Fitting a minibinder to an antibiotic biosynthesis monooxygenase

This site poses a problem of mixed chemistry. On an antibiotic biosynthesis monooxygenase from Actinomycetota, charged side chains lie among proline, aromatic and aliphatic surfaces, and a binder must cover them without stranding polar groups away from water.

The target's sequence: MSEQGGPLFLVVTIKPRPDKRAEAEAQLQSMRRHTLEEPGCVFMHLVQPEDDPDNWVMLEMFRSRAAWNEHMRQPYNTEGNKILEDLLREPSDLRFLTEK

The starting 84-residue minibinder: DELEALLSPTSLSPEERELLKMFLRQQKKIEEEAKRGEMSPEEAEELMEEEESIFIAQMLAIRKRRAEKGGGDDDDDDDPDVNV

A model of the two together, with the target as the first chain:
Amino acid sequence: MSEQGGPLFLVVTIKPRPDKRAEAEAQLQSMRRHTLEEPGCVFMHLVQPEDDPDNWVMLEMFRSRAAWNEHMRQPYNTEGNKILEDLLREPSDLRFLTEK
Amino acid sequence: DELEALLSPTSLSPEERELLKMFLRQQKKIEEEAKRGEMSPEEAEELMEEEESIFIAQMLAIRKRRAEKGGGDDDDDDDPDVNV
Repeated sequence: MSEQGGPLFLVVTIKPRPDKRAEAEAQLQSMRRHTLEEPGCVFMHLVQPEDDPDNWVMLEMFRSRAAWNEHMRQPYNTEGNKILEDLLREPSDLRFLTEK
Repeated sequence: DELEALLSPTSLSPEERELLKMFLRQQKKIEEEAKRGEMSPEEAEELMEEEESIFIAQMLAIRKRRAEKGGGDDDDDDDPDVNV
């Protein structure tokens, strides 16, 4: 029961290519819309840092690590990430956080 | 027509079937939100068209990789640098 019980948060940095920003945003919002249907997803927000407008952040929370693993297996996520490889300047950066 | 071509009698793979199910679920959700007044009809139409374009692109990418057959290049697991 135990030990991994708490929610899992992510801060994902996304660096869209300047000439692909519209396409990257559409792909990310579609992935977000699908992910919000997962029972294990609590929230997912695509946001833009006010002091770094060339980059974006996806703020994510899942109910548990098991929920995150289920999210990782979804075809819209695997296919969306493959399409994103051509739309980003470099791979996304994922930072996993757990609640204190 | 693009959608109809993708769904032609050529059988869909399991991945393609799952994407189709998820796409149809999103279309239904958007329609229901518009019927409940949670978005305007114009917003719903635009969102449904965007989802369809994304779905078609994903299906075409799957088919292109299957036609090439080279092989599942593979780092599409839970490698941290690939996910959103």

All structures and binding changes here are computed by a predictive model, not measured. Each variant makes one substitution in the binder and is compared with the reference, the best design so far.

Binder Glu50, in helix 3, rests against target Ala26 and forms a salt bridge with Arg33. Which binds more strongly, Glu50→Gln or the reference? Neither; the predictions look equivalent. Glutamine loses the bridge and only grazes Ala26, so that charge pair seems dispensable in this design.

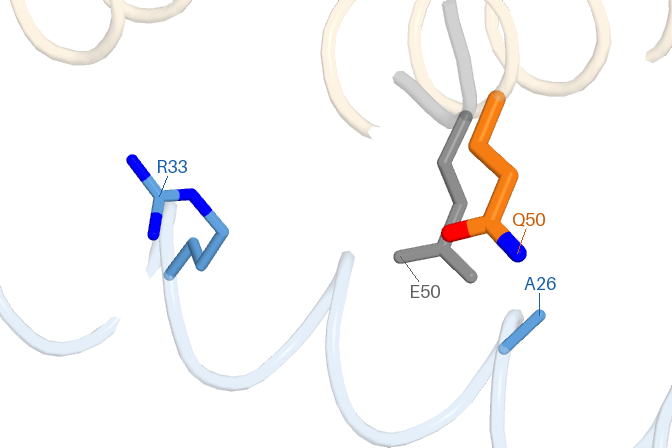
Glu50→Gln beside target Ala26 and Arg33, with the old side chain gray, the new one orange and target residues blue. Here and below, any dashes link polar atoms that lie close in one sampled model; the discussion ignores those that don't recur across predictions.

Further along helix 3, Arg65 pairs with target Glu79, close to the like charge of Lys82. Is Arg65→Tyr predicted to bind better? No, far worse. The model finds no reliable arrangement for the complex, possibly because tyrosine cannot replace the salt bridge.

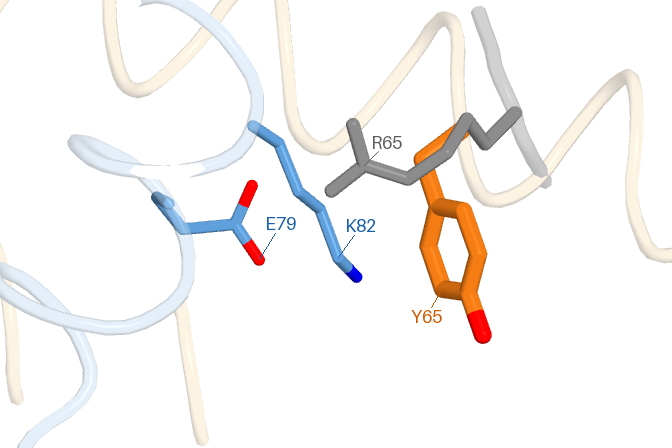
Arg65→Tyr laid onto the earlier design's pose, near target Glu79 and Lys82.

In helix 2, Gln26 lies against target Arg33 and His34 and hydrogen-bonds to the Arg33 backbone. How does Gln26→Arg alter the interaction? It is predicted to weaken. The binder's placement becomes uncertain, and repulsion from Arg33 is a plausible cause.

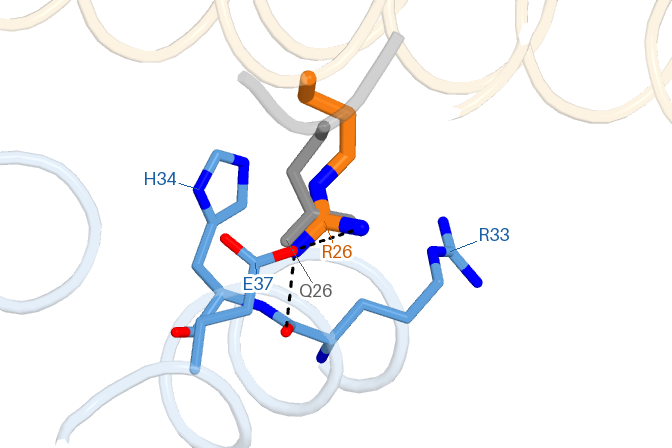
Gln26→Arg with target Arg33, His34 and Glu37.

Binder Met22, a turn earlier, packs against target Pro75 and Tyr76. How does Met22→Ser rank against the reference? The reference is predicted to bind far more strongly. No dependable complex emerges, probably because small, polar serine cannot cover those rings.

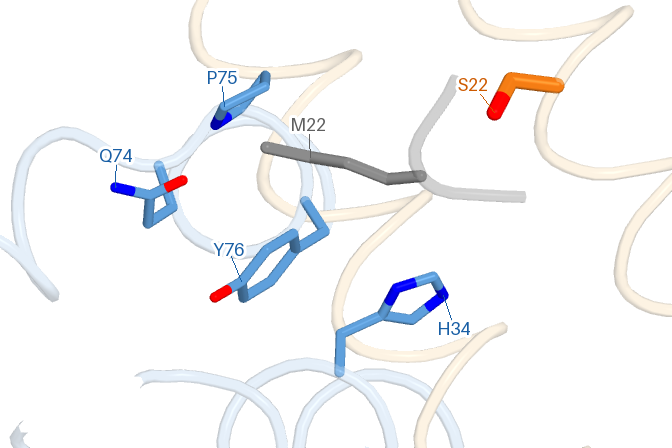
Met22→Ser laid onto the earlier design's pose, near target His34, Pro75 and Tyr76.

Does Gln26→Met, replacing the amide that hydrogen-bonds to target Arg33, make a better binder? Yes, it is predicted to be far better, and it becomes the reference. Methionine gives up the hydrogen bond but still lies against Arg33 and His34. A flexible nonpolar chain likely suits the arginine's hydrocarbon stem and the histidine ring, and costs less to remove from water.

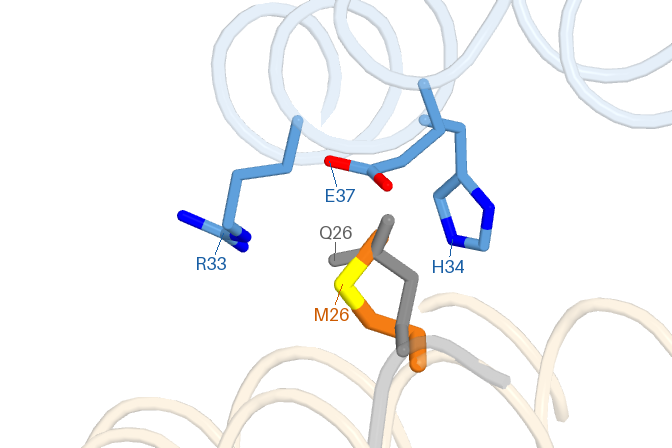
Gln26→Met with target Arg33, His34 and Glu37.

With Met26 in place, what does Glu50→Gln do at the contact with target Ala26 and Arg33? Predicted binding is diminished. Glutamine keeps the Ala26 contact but offers Arg33 a neutral hydrogen bond in place of a salt bridge, and binder Gln58 loses its bond to target Gln27. The charge may matter more in this background.

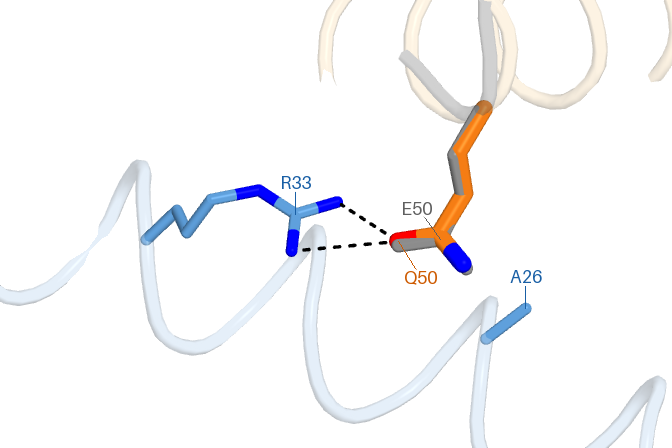
Glu50→Gln with target Ala26 and Arg33.

Binder Ile54, in helix 3, nestles against target Ala26, Gln27 and Ser30. Which is stronger, Ile54→Phe or the reference? The reference, by a wide predicted margin. The variant cannot be placed with confidence, suggesting that the ring is too bulky here.

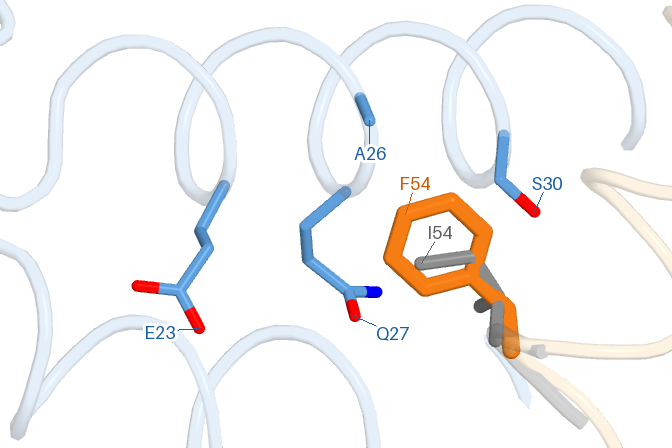
Ile54→Phe among target Ala26, Gln27 and Ser30.

In the binder's tail, Val82 touches target Asn81, Leu84, Glu85 and Leu88. Is Val82→Thr expected to be better? No, comparable. The similarly shaped threonine keeps those contacts, reaches Pro91 and hydrogen-bonds to Ser92, perhaps just repaying the cost of taking its hydroxyl out of water.

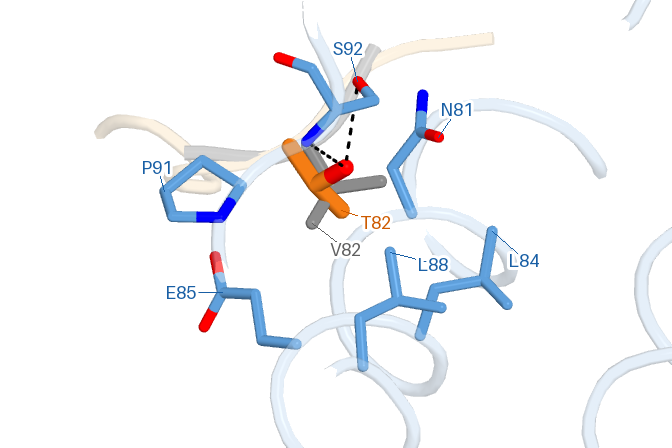
Val82→Thr with target Asn81, Leu84, Glu85, Leu88, Pro91 and Ser92.

Binder Gln58, in helix 3, hydrogen-bonds to target Gln27 and leans on Glu79 and Ile83. How does Gln58→Glu change things? Predicted binding drops sharply, leaving no trustworthy structure. The shape hardly changes, so the likely trouble is a negative charge beside Glu79.

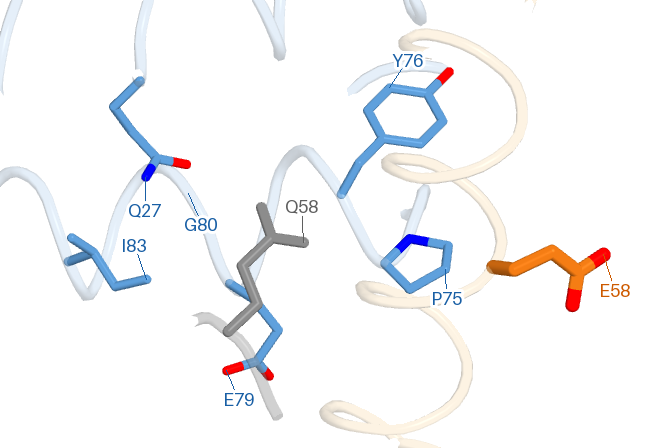
Gln58→Glu laid onto the earlier design's pose, near target Gln27, Glu79 and Ile83.

Phe23, in binder helix 2, only brushes target His34. Does Phe23→Tyr or the reference bind more strongly? The model rates them about equal. Tyrosine is just as peripheral, and its hydroxyl finds no partner on the target.

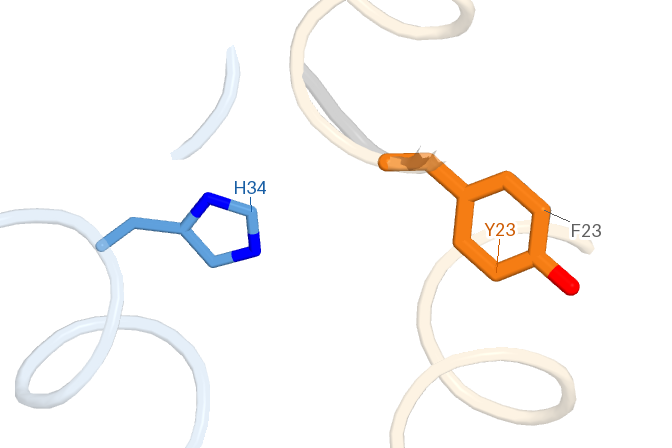
Phe23→Tyr near target His34.

Binder Met26 covers target Arg33 and His34. Is Met26→Asn the better binder? No, it is predicted to be far worse. Its position on the target is unresolved; asparagine probably lacks both the reach and the nonpolar surface of methionine.

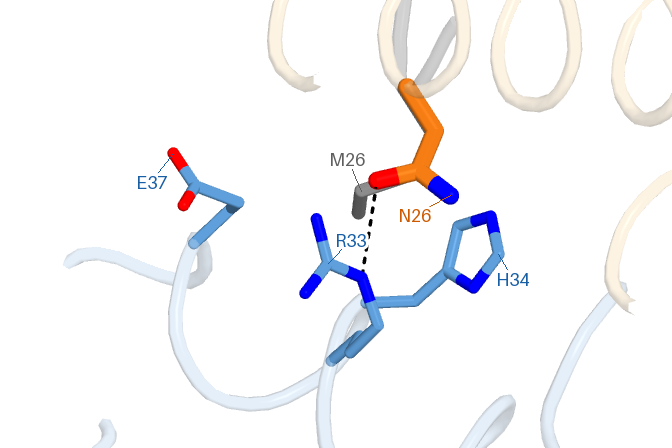
Met26→Asn with target Arg33, His34 and Glu37.

Glu18, early in binder helix 2, sits against target Pro75. What effect does Glu18→Ala have? The computed interaction is essentially unaltered. Alanine scarcely reaches the proline, so the original contact seems to contribute little.

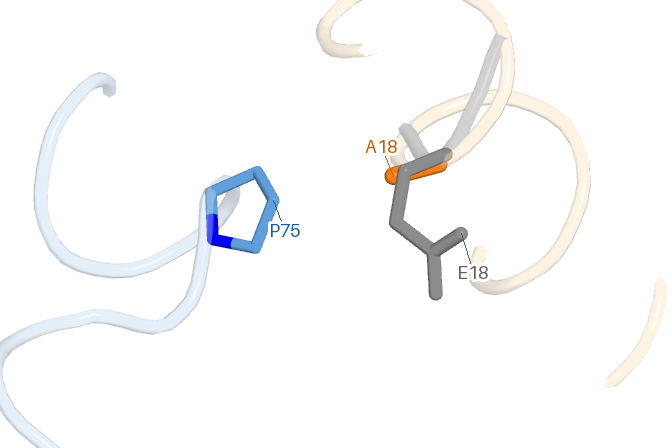
Glu18→Ala near target Pro75.

Leu47, in binder helix 3, makes only glancing contact with target Arg33. How does Leu47→Asp compare with the reference? The variant appears stronger in the prediction and becomes the new reference. Aspartate settles against Arg33 and forms a salt bridge, apparently turning an underused position into a partner for the positive charge.

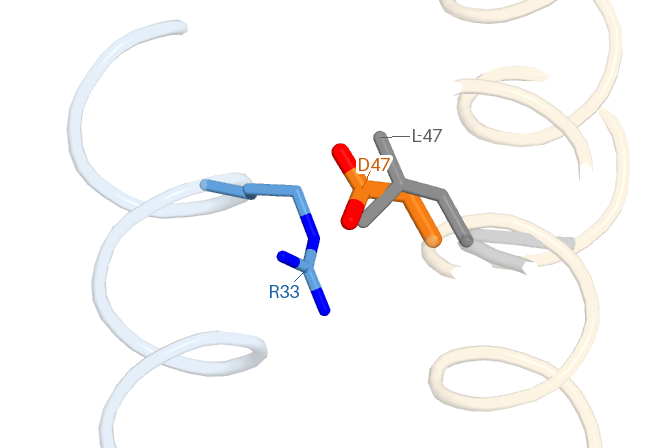
Leu47→Asp beside target Arg33.

With Asp47 added, is Ile54→Phe an improvement at the contact with target Ala26, Gln27 and Ser30? No, it is predicted to be far worse. The ring leaves Ala26 and extends to Met31, His34 and Tyr76. Touching more of the target evidently need not mean fitting it better.

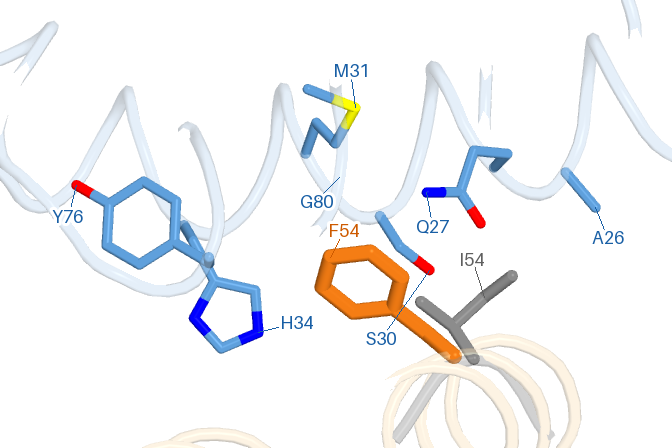
Ile54→Phe with target Ala26, Gln27, Ser30, Met31, His34 and Tyr76.

Glu15, in binder helix 2, sits near the like charge of target Glu79. How does Glu15→Tyr affect binding? The model predicts a weaker interaction. Tyrosine removes the repulsion, packs against Pro75 and Glu79 and hydrogen-bonds to the latter, while binder Val82 loses touch with target Asn81. These mostly attractive changes do not explain the decline.

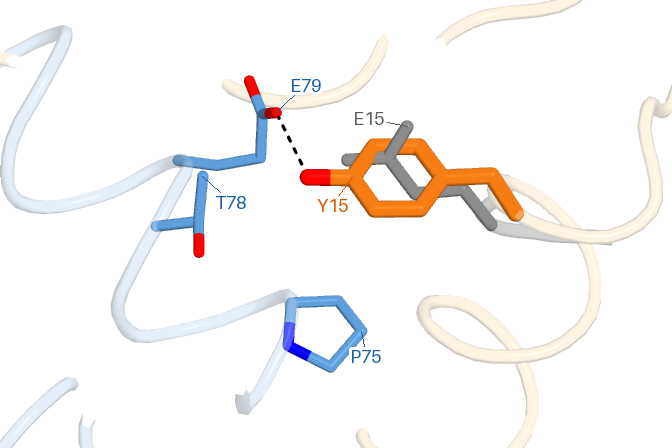
Glu15→Tyr with target Pro75, Thr78 and Glu79.

Binder Arg65 bridges to target Glu79 and now also rests against Lys82. Which comes out ahead, Arg65→Asn or the reference? The reference is expected to bind more strongly. Asparagine makes no lasting contact with the target, which, together with the tyrosine result, suggests a need for a long, positive side chain.

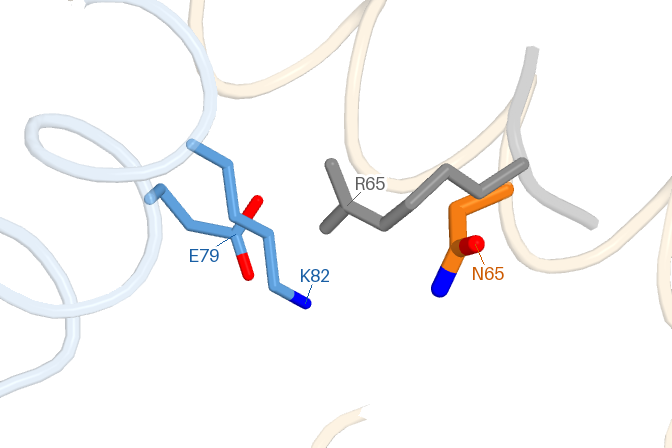
Arg65→Asn near target Glu79 and Lys82.

Binder Val82 still lies among target Asn81, Leu84, Glu85 and Leu88. Is Val82→Thr better in the Asp47 background? No, the prediction is comparable. The Pro91 contact and Ser92 hydrogen bonds reappear, again with no evident net benefit.

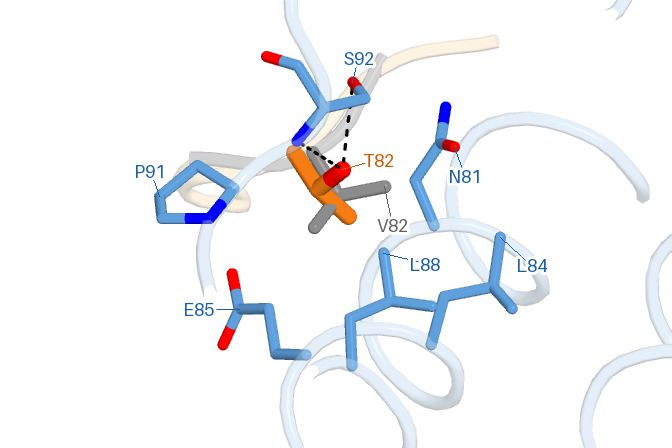
Val82→Thr with target Asn81, Leu84, Glu85, Leu88, Pro91 and Ser92.

What does Val82→Met do to that same patch around target Leu84 and Leu88? It leaves predicted binding about the same. Methionine abandons valine's contacts and just skims Ser92, while binder Asp81 and Asn83 lose backbone hydrogen bonds. This part of the tail therefore seems to bear little of the load.

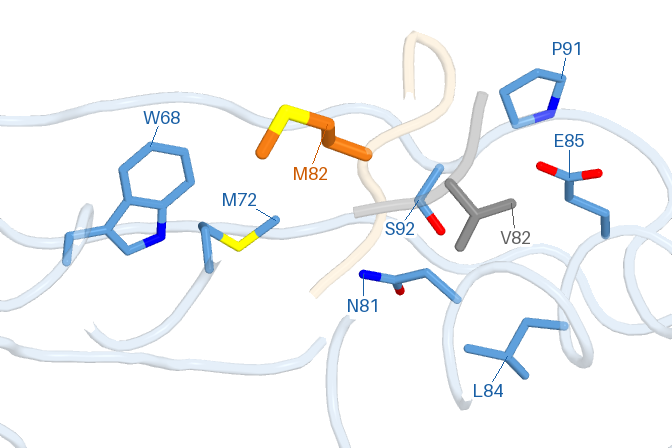
Val82→Met with target Asn81, Leu84, Glu85, Pro91 and Ser92.

Binder Met22 still covers target Pro75 and Tyr76. How does Met22→Ser rank against the current reference? The reference is far stronger in the prediction. Again the model cannot settle on a complex, suggesting that gains elsewhere do not replace this nonpolar contact.

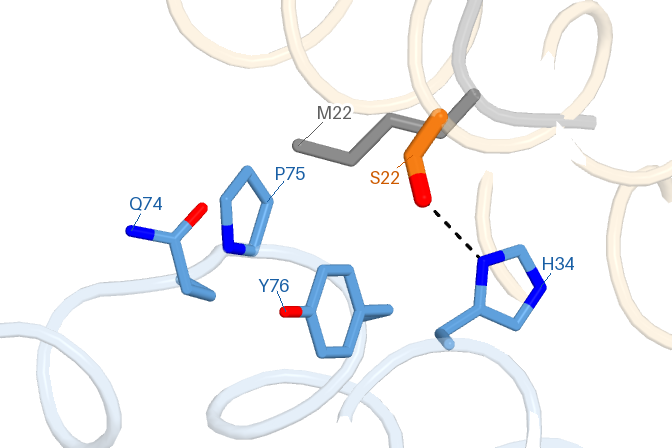
Met22→Ser near target His34, Pro75 and Tyr76.

The best design overall carries Gln26→Met and Leu47→Asp. It has a confidently modelled interface and is predicted to bind far better than the starting design.

Its sequence: DELEALLSPTSLSPEERELLKMFLRMQKKIEEEAKRGEMSPEEAEEDMEEEESIFIAQMLAIRKRRAEKGGGDDDDDDDPDVNV

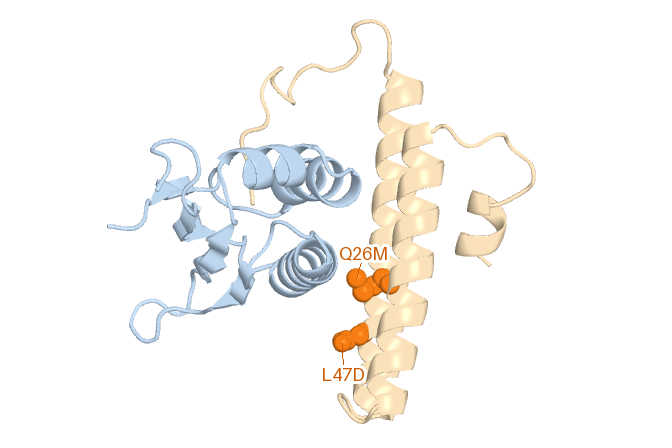
The final complex, with the target pale blue, the binder pale orange and the substituted side chains, Met26 and Asp47, as orange spheres.

The predictions favor a binder that grips this target through helices 2 and 3. They call for long, nonpolar side chains at binder position 22, over target Pro75 and Tyr76, and at position 26, over Arg33 and His34, with methionine serving at both. Binder position 54 suits a compact hydrophobic residue such as isoleucine against target Ala26, Gln27 and Ser30.

Around that packing, the model prefers matched charges. Target Arg33 is met by binder Asp47 and Glu50, alongside the untested Glu51. Target Glu79 is best served by a positive arginine at binder position 65 and a neutral glutamine at 58, which also hydrogen-bonds to target Gln27.

The predictions disfavor serine at binder position 22, arginine or asparagine at 26, an aromatic ring at 54, a negative charge at 58, loss of the arginine at 65 and, for unclear reasons, tyrosine at 15. Binder positions 18, 23 and 82 tolerate the substitutions tried, and extra hydrogen bonds at 82 bring no predicted gain.